The binder, an antibody Fv, covered a mostly helical surface of a BrnT family toxin, where exposed aromatic and aliphatic side chains lay among charged ones, and reached across to a neighbouring turn between strands.

Target sequence: MHFTCDPNKSRANYFKHGIVLEFAQFLDWTKEVVWQDVRYNYNEVRMSGLVPLEGKLYAVVYVLRAESTRIISLRTANKREVKRYEKNQ

Starting Fv: VH: EVQLQESGTELVKPGASVKISCKASGYTFTRHGMHWVKQRPEQGLEWIGYIDPSDGKTKYNEKFKVKATLTADQSSSTAYMQLNSLTSEDSAVYFCKRPRIDRNDPDYWGQGTTLTVSS VL: DIELTQSPSSLSASLGGKVTITCKASQDVHFLIGWYQHKPGKGPRLLIHYADILEPGIPSRFRGSGSGRDYSFSISNLEGGDIATYYCLQGLPPLTFGGGTKLEIK

A model of the two together, with the target as the first chain:
């Protein structure tokens, strides 16, 4: 899977959530729990995923493109999301 | 509060094995990986490897792949590193470290375990 | 793995002076460089994260800068308490460290 992101959004994500978007490529995507985020965006399909690394769980918002995955936001999962992840195991 | 408490100073003979412990408290042990780092005064810090306590998955620096074995015991919230076939080159201070992936995580290190290998 | 080349390996400087340490990565680390101070008998102390952001309680005479593969760390108005070994560390998996810089103050 080829990952992309906007460098300016990556810096904004760091200041907001403390994580660079480029970190997404290191997550264990084979263990993802995912759903489609359906909104007023006629130009793209947004996915919301819960993806672990080294025992810690992350919440990722991304857009699927033909040959890449564009990362929009990345943060540590909250308690509700951890419970949701555990139910889907 | 988060604490990583390592086992105490070890004095061992060449050729022996030693098992260093790192007891975690103040957080959910299975939700954070545990890294091990070697420090020698003139060689600085070297990453040894990590373990994911939730499933026991490990990754090693190639240099340490034969030397070190990482394990974790969820029931005691303790990570272990076994060092085999000890030589004087293994004399060092060994740290366990919980990774800091986002800036909202504090930077947590164990206090260090001094290993001395002497003939 | 991402290699970090830290320079110089040792420094000697005067009280009140300024020193600069560099860290070059083998590939882009996207500002994920931390700078650590290490004194014997203690764990390393994080001074700077994300290349140039000071940790709480760290005086502004410690500074970081850089981007891409090339990063720098400086200490101004050197004090005796700054005698230590300093390390850069990059935060992409797997974690890797520079070789360290031993600072002495005469």
């Amino acid at each position: 899977m080829h990952f992309t992101c906007d460098p300016n959004k990556s810096r904004a994500n760091y200041f907001k959530h403390g994580i660079v978007l480029e970190f997404a490529q290191f997550l264990d995507w084979t263990k993802e729990v995912v759903w489609q985020d359906v909104r007023y965006n006629y130009n793209e399909v947004r996915m919301s995923g819960l993806v672990p690394l080294e025992g810690k769980l992350y919440a990722v918002v991304y857009v699927l493109r033909a040959e890449s995955t564009r990362i929009i936001s990345l943060r540590t999962a909250n308690k509700r999301e951890v419970k949701r992840y555990e139910k889907n195991q | 509060e988060v604490q990583l408490q390592e086992s105490g100073t070890e004095l061992v003979k060449p050729g022996a094995s030693v098992k260093i412990s790192c007891k975690a408290s103040g957080y959910t042990f299975t939700r954070h990986g545990m890294h091990w780092v070697k420090q020698r005064p003139e060689q600085g810090l070297e990453w040894i490897g990590y373990i994911d306590p939730s499933d026991g998955k490990t990754k090693y620096n190639e240099k340490f792949k034969v030397k070190a074995t990482l394990t974790a015991d969820q029931s005691s919230s303790t990570a272990y590193m076994q060092l085999n076939s000890l030589t004087s080159e293994d004399s060092a201070v060994y740290f366990c470290k919980r990774p800091r992936i986002d800036r909202n995580d504090p930077d947590y290190w164990g206090q260090g375990t001094t290993l001395t290998v002497s003939s | 793995d991402i290699e970090l080349t830290q320079s110089p390996s040792s420094l000697s400087a005067s009280l009140g002076g300024k020193v600069t340490i560099t860290c070059k990565a083998s590939q882009d680390v996207h500002f994920l460089i931390g700078w650590y101070q290490h004194k014997p008998g203690k764990g390393p102390r994080l001074l700077i994260h994300y290349a140039d952001i000071l940790e709480p309680g760290i005086p502004s005479r410690f500074r970081g800068s850089g981007s891409g593969r090339d990063y720098s760390f400086s200490i101004s108005n050197l004090e005796g308490g700054d005698i230590a070994t300093y390390y850069c560390l990059q935060g992409l998996p797997p974690l890797t460290f520079g070789g360290g810089t031993k600072l002495e103050i005469k």

All structures and binding effects described here came from computation, and only experiments could confirm them. Binder residues carry HC or LC for the heavy or light chain, and residues without a prefix belong to the target. Numbering runs sequentially along each chain, with no antibody scheme. The starting Fv was the first baseline.

## Step 1: HC 52 and LC 31

In HC D52->S + LC F31->S, the aspartate had rested on E54 and hydrogen-bonded to the G55 backbone, while the phenylalanine lay against R11. The variant scored level with the baseline, which was kept. Neither serine made much contact, suggesting that the original side chains contributed little net benefit in this pose.

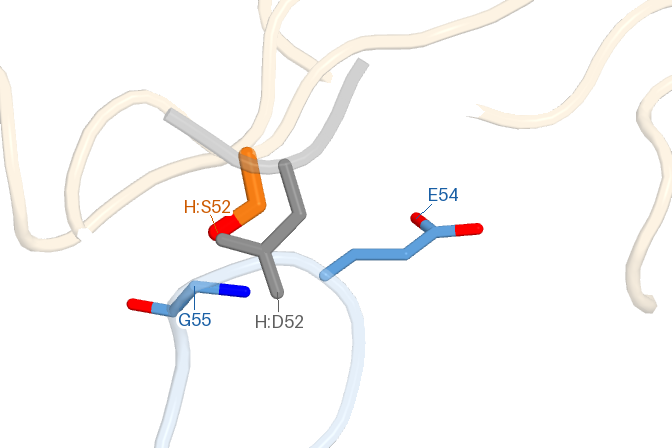
HC D52->S beside E54 and G55, with the old side chain gray, the new one orange and target residues blue. The close-ups each come from a single predicted structure, whose polar contacts are dashed; the discussion ignores those that don't recur across predictions.

## Step 2: HC 57 and LC 50

HC K57->L + LC Y50->W replaced a lysine that grazed D28 and a tyrosine seated on Y14, F15 and V20. The predicted effect was strongly negative. No reliable pose emerged, so crowding by the larger indole is only a possible explanation.

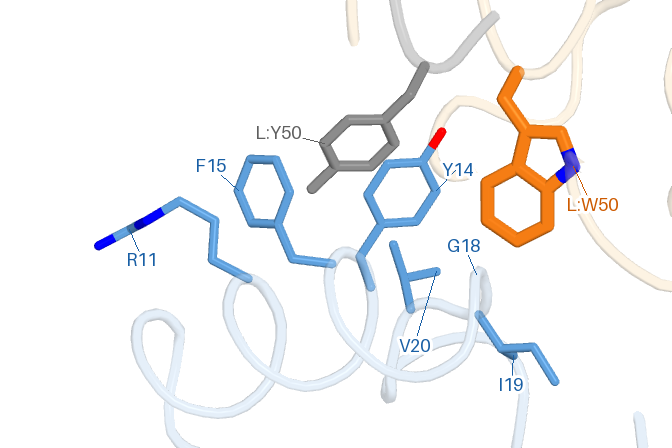
LC Y50->W with R11, Y14, F15 and V20.

## Step 3: HC 102 and HC 106

HC D102->H + HC P106->K changed CDR-H3. The aspartate had touched G18 and I19, formed a salt bridge with K56 and hydrogen-bonded to T76; the proline had no lasting contact. This pair was predicted to bind far better and became the baseline.

HC H102 stayed on G18 and I19 and bonded to the H17 backbone, while HC K106 remained off the target. HC R31 lost its salt bridge to E86 and settled against G55 and K56. Histidine may have suited the exposed backbone, but removing proline could also have reshaped the loop.

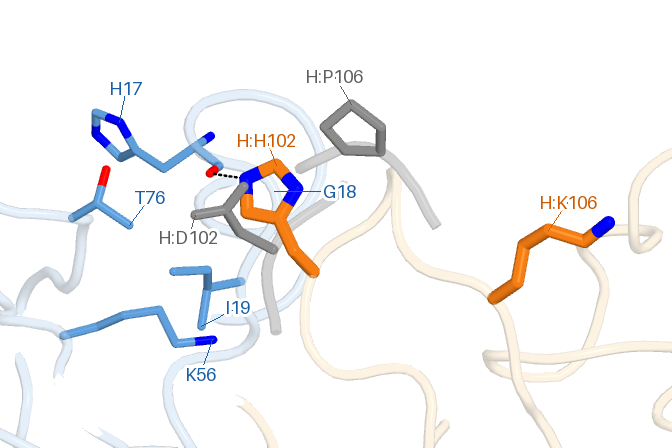
HC D102->H + HC P106->K with H17, G18, I19, K56 and T76.

## Step 4: HC 54 and LC 52

Before HC S54->D + LC D52->E, the serine sat against E54 and the aspartate paired with R11. The variant scored far below the baseline. LC E52 preserved the salt bridge, but HC D54 lost contact with the target, plausibly because its new carboxylate was repelled by E54. LC Y50 also lost its bond to the R11 backbone.

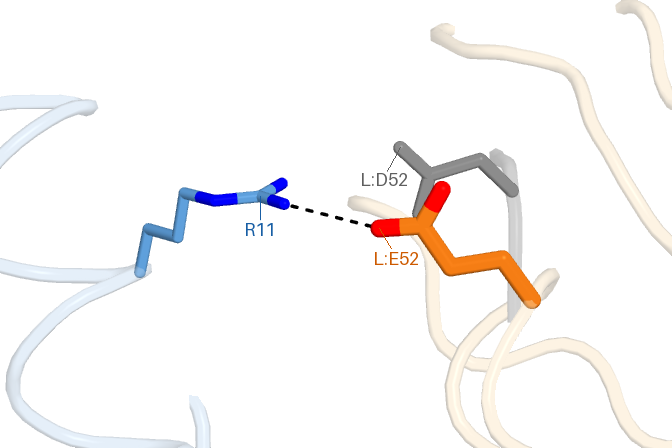
LC D52->E next to R11.

## Step 5: HC 52 and LC 93

HC D52->H + LC P93->V removed an aspartate bonded to the E54 backbone and a proline resting on Q25 and F26. Predicted binding was worse. HC H52 reached F26 and bonded to E54, but LC V93 touched only F26, and the salt bridge from HC D55 to K31 disappeared. Accommodating the histidine may have disturbed its neighbours.

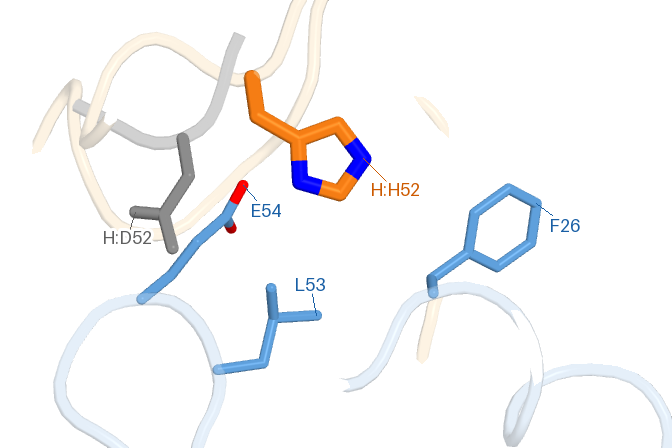
HC D52->H among F26, L53 and E54.

## Step 6: HC 33 and LC 32

In HC G33->R + LC L32->H, the glycine had used its backbone to bond to E54, and the leucine had covered V20 and E22. The result fell far below the baseline, and the complex could not be modelled with confidence. Arginine may have lacked room, and histidine may have been too polar for V20.

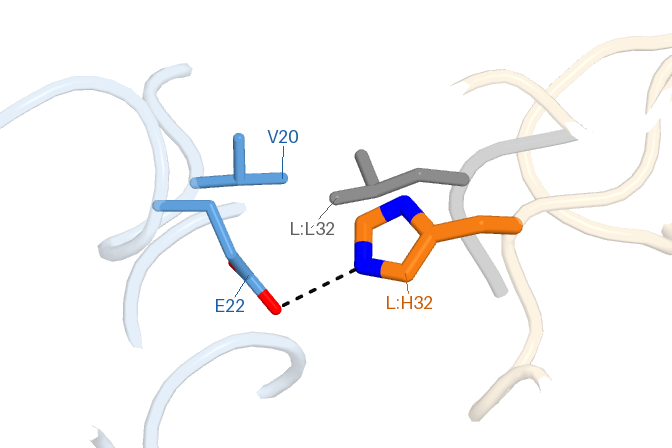
LC L32->H beside V20 and E22.

## Step 7: HC 103 and LC 32

HC R103->M + LC L32->A shortened that same leucine and replaced an arginine bonded to the backbones of Y14, F15 and G18. The predicted effect was negative. Methionine lay on Y14 and F15 without those bonds, alanine made no stable contact, and the pose shifted, taking HC R31 off G55 and K56. Either loss could have loosened the Fv's seating.

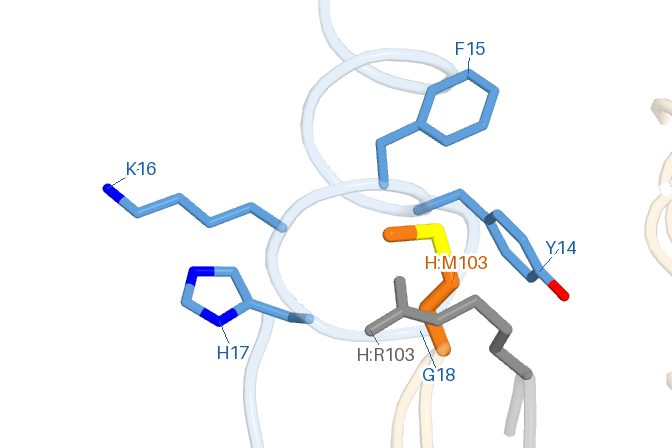
HC R103->M along the target stretch from Y14 to G18.

## Step 8: HC 31 and HC 102

HC R31->S + HC H102->R altered the arginine holding G55 and K56 and the histidine lying along H17, G18 and I19. The variant was predicted to bind much worse. Its placement was too uncertain to assign contacts, though disturbing both sites together may have been costly.

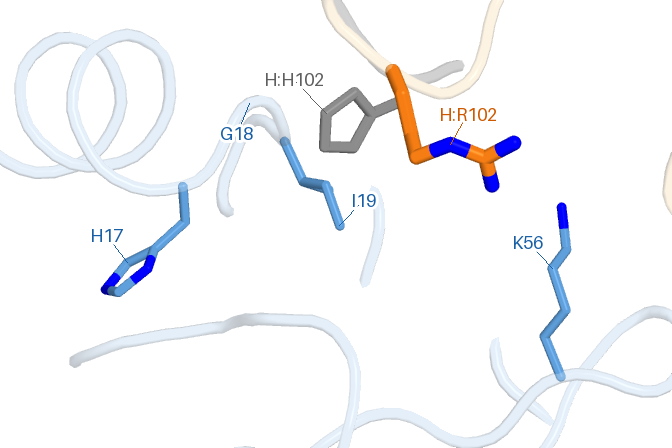
HC H102->R, laid onto the earlier design's pose, with H17, G18, I19 and K56.

## Step 9: HC 31 and LC 30

HC R31->S + LC H30->G again removed the arginine at G55 and K56, now with a histidine that touched P7 and hydrogen-bonded to E22. It scored below the baseline. Both small replacements only brushed the target, and HC D55 lost K31, consistent with too little side chain remaining to bridge the interface.

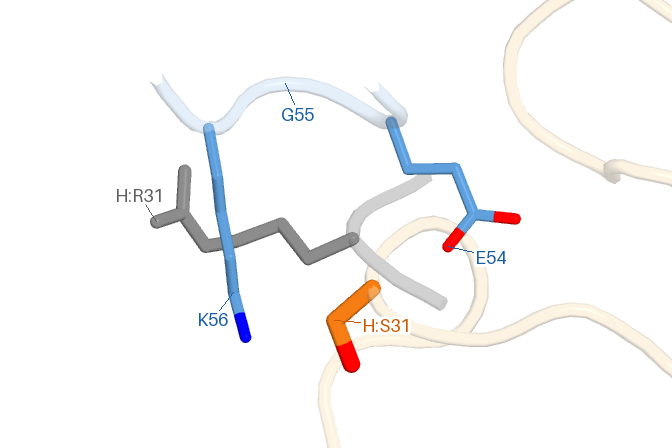
HC R31->S near E54, G55 and K56.

## Step 10: HC 52 and LC 92

HC D52->T + LC L92->I put beta-branched residues where aspartate had bonded to the E54 backbone and leucine had leaned on E22. The predicted effect was large and negative, with no dependable pose. Branching close to the main chain might have strained either loop, but there were no contacts to check this against.

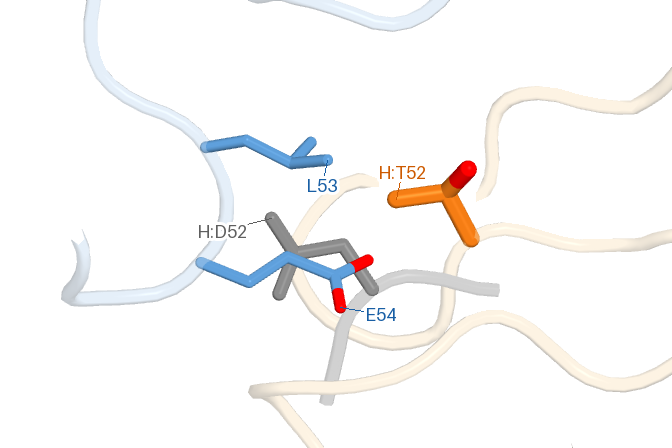
HC D52->T beside L53 and E54.

## Step 11: LC 50 and LC 52

LC Y50->F + LC D52->W changed the CDR-L2 residues around R11. The tyrosine had bonded to its backbone while also covering Y14 and V20, and the aspartate had paired with its charge. This variant scored far below the baseline and could not be placed reliably. Stripping polar partners from R11 while adding a bulky indole was a plausible cause.

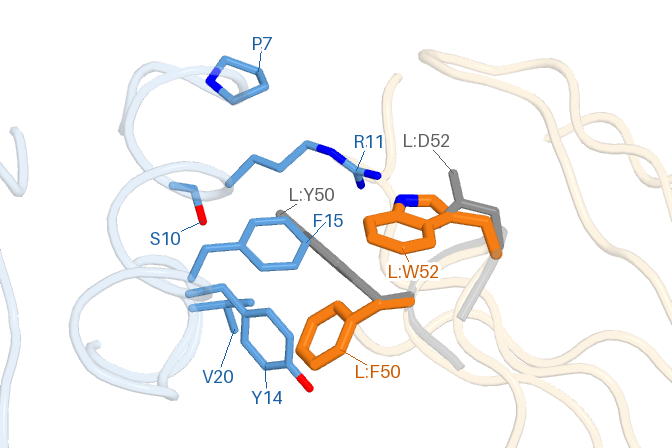
LC Y50->F + LC D52->W, laid onto the earlier design's pose, with P7, R11, Y14 and V20.

## Step 12: HC 101 and LC 92

In HC I101->F + LC L92->E, the isoleucine had contacted F23 and the leucine E22. The pair was predicted to bind far worse, and its pose was unresolved. A carboxylate facing E22 would be expected to repel it, and the larger ring may have crowded F23.

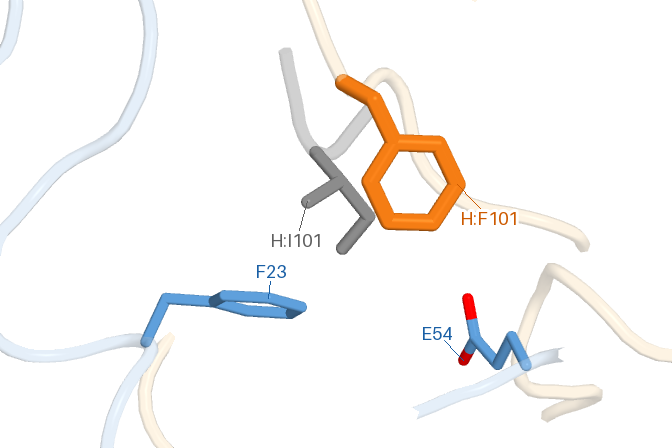
HC I101->F, laid onto the earlier design's pose, with F23 and E54.

## Step 13: HC 57 and LC 50

HC K57->R + LC Y50->L exchanged a lysine salt-bridged to D28 and the tyrosine on R11, Y14 and V20. The predicted effect was positive, and both mutations entered the baseline.

HC R57 lay against D28 and bonded to the backbones of F26 and L27, as its broad guanidinium group is well suited to do. LC L50 retained Y14 and V20 and bonded to R11 through its own backbone, suggesting that no ring was needed there. HC S54 also gained a bond to the G55 backbone, and HC K59 reached F26.

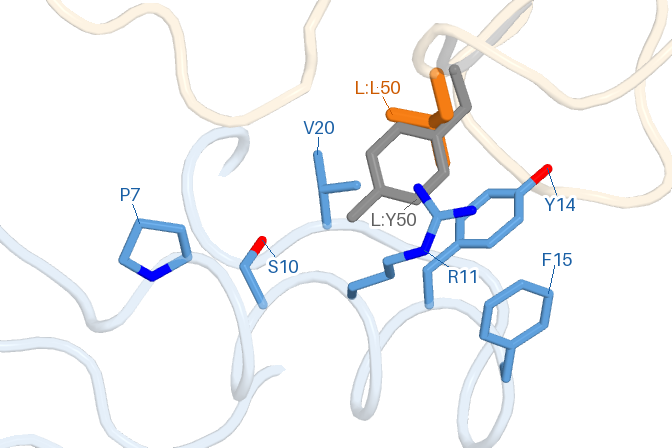
LC Y50->L with R11, Y14, F15 and V20.

## Step 14: HC 33 and HC 55

HC G33->K + HC D55->E replaced the glycine bonded to E54 and an aspartate that paired with K31 while sitting near D28. The variant scored far below the baseline. HC K33 formed a salt bridge with E54, but HC Y50 lost its bond to that residue and HC R31 its hold on K56. HC E55 lost K31 and stayed near the like-charged D28. The new ion pair apparently could not repay these losses.

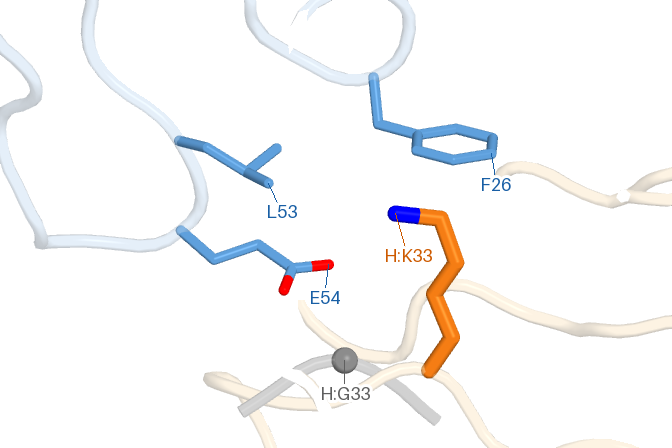
HC G33->K with F26, L53 and E54.

## Step 15: HC 31 and HC 57

HC R31->S + HC R57->K removed the arginines engaging G55 and K56 on one side and F26, L27 and D28 on the other. Binding was predicted to be worse. Serine kept only a main-chain bond to K56, and lysine returned to its salt bridge with D28. Positive charge alone seemed a poor substitute for bonds to the target backbone, although the serine could also explain the drop.

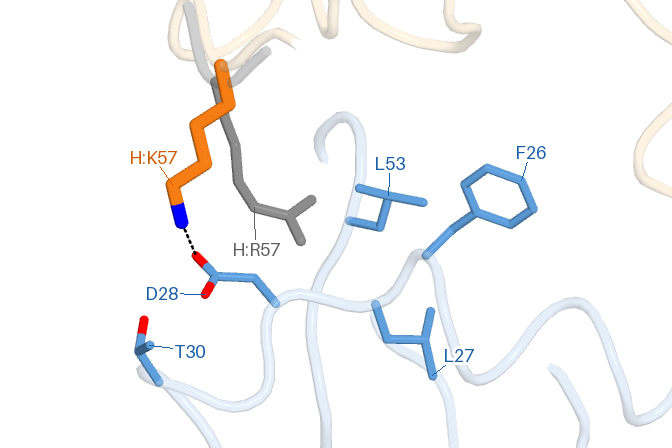
HC R57->K beside F26, L27 and D28.

## Step 16: HC 31 and HC 52

In HC R31->K + HC D52->S, the arginine had held G55 and K56, and the aspartate the E54 backbone. The predicted effect was negative. Both replacements kept similar contacts, so the cost may have lain nearby: HC Y50, HC S54 and HC D55 lost their polar links to E54, G55 and K31, respectively.

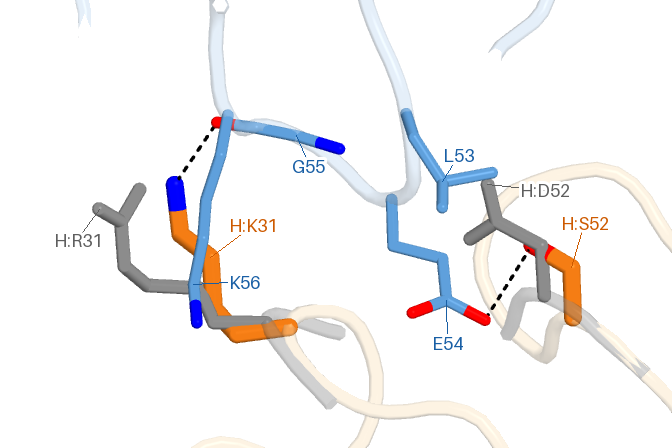
HC R31->K + HC D52->S along the target turn from L53 to K56.

## Step 17: HC 103 and LC 93

HC R103->V + LC P93->L replaced the arginine on Y14, F15 and G18 and the proline on Q25 and F26. This variant scored above the baseline and took its place.

Valine gave up the bonds to Y14 and F15 but still packed against Y14 and G18 and, unlike the earlier methionine, kept the main-chain bond to G18. LC L93 covered Q25 and F26 and added a backbone bond to Q25, perhaps using the amide hydrogen that proline lacks. LC G91 also bonded to Q25, and HC H35 met F26. Either mutation could have driven the gain.

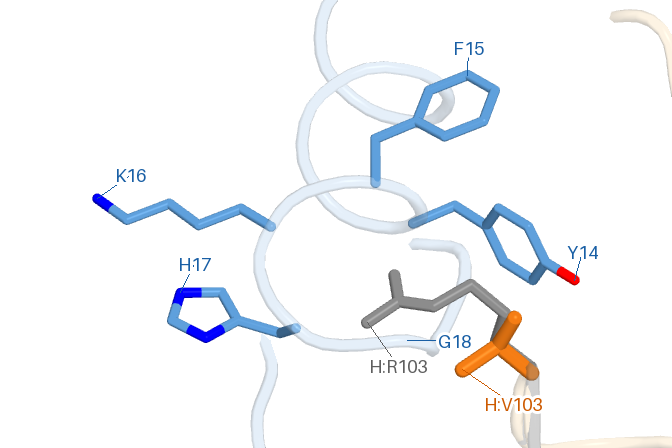
HC R103->V with Y14, F15 and G18.

## Step 18: HC 57 and HC 102

Before HC R57->H + HC H102->T, the arginine bonded to the F26 backbone and paired with D28, while the histidine rested on I19. The variant was predicted to bind worse. Threonine still touched I19, but HC H57 only skimmed the target, making its shorter reach and weaker charge the likelier cause.

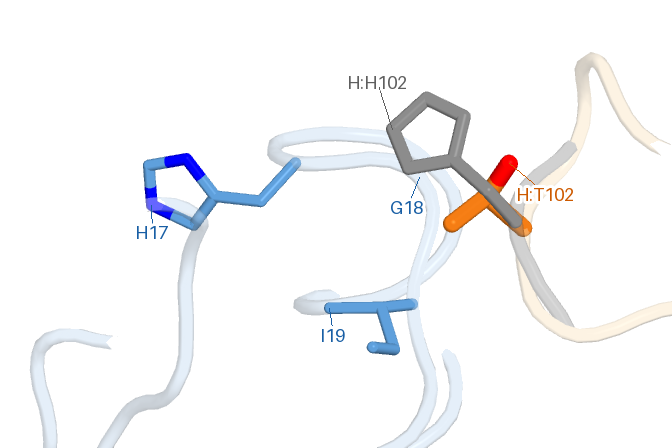
HC H102->T beside H17, G18 and I19.

## What the predictions favored

The best design came from step 17 and was predicted to bind far better than the start. It carried HC K57->R + HC D102->H + HC R103->V + HC P106->K + LC Y50->L + LC P93->L.

Final Fv: VH: EVQLQESGTELVKPGASVKISCKASGYTFTRHGMHWVKQRPEQGLEWIGYIDPSDGRTKYNEKFKVKATLTADQSSSTAYMQLNSLTSEDSAVYFCKRPRIHVNDKDYWGQGTTLTVSS VL: DIELTQSPSSLSASLGGKVTITCKASQDVHFLIGWYQHKPGKGPRLLIHLADILEPGIPSRFRGSGSGRDYSFSISNLEGGDIATYYCLQGLLPLTFGGGTKLEIK

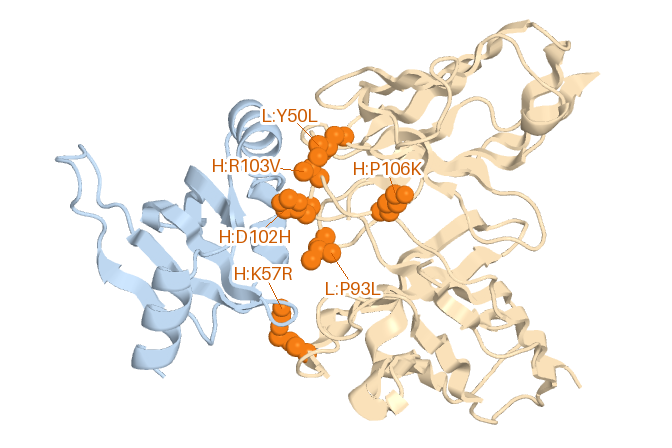
The whole final complex, with the target pale blue, the binder pale orange and side chains that differ from the start as orange spheres.

Because mutations came in pairs, preferences at single positions remain inferences. Over the helical surface, the predictions favored moderately sized aliphatic side chains: leucine at LC 32 and LC 50 around V20, at LC 92 against E22 and at LC 93 on Q25 and F26, with HC I101 on F23 and HC V103 on Y14.

Around that patch, they favored polar groups able to reach the target backbone, notably arginine at HC 31 for G55 and at HC 57 for F26. Histidine suited HC 102 beside I19 and LC 30 beside E22, while aspartates at LC 52 and HC 55 met R11 and K31. Next to E54, the preferred arrangement was compact, with HC G33, HC D52 and HC S54.

The predictions argued against long side chains at HC 33, tryptophan in CDR-L2, new acids facing E22 or E54, and trimming HC 31, LC 30 or LC 32 to very small residues. They favored keeping the surrounding hydrogen bonds intact over gaining a salt bridge at their expense.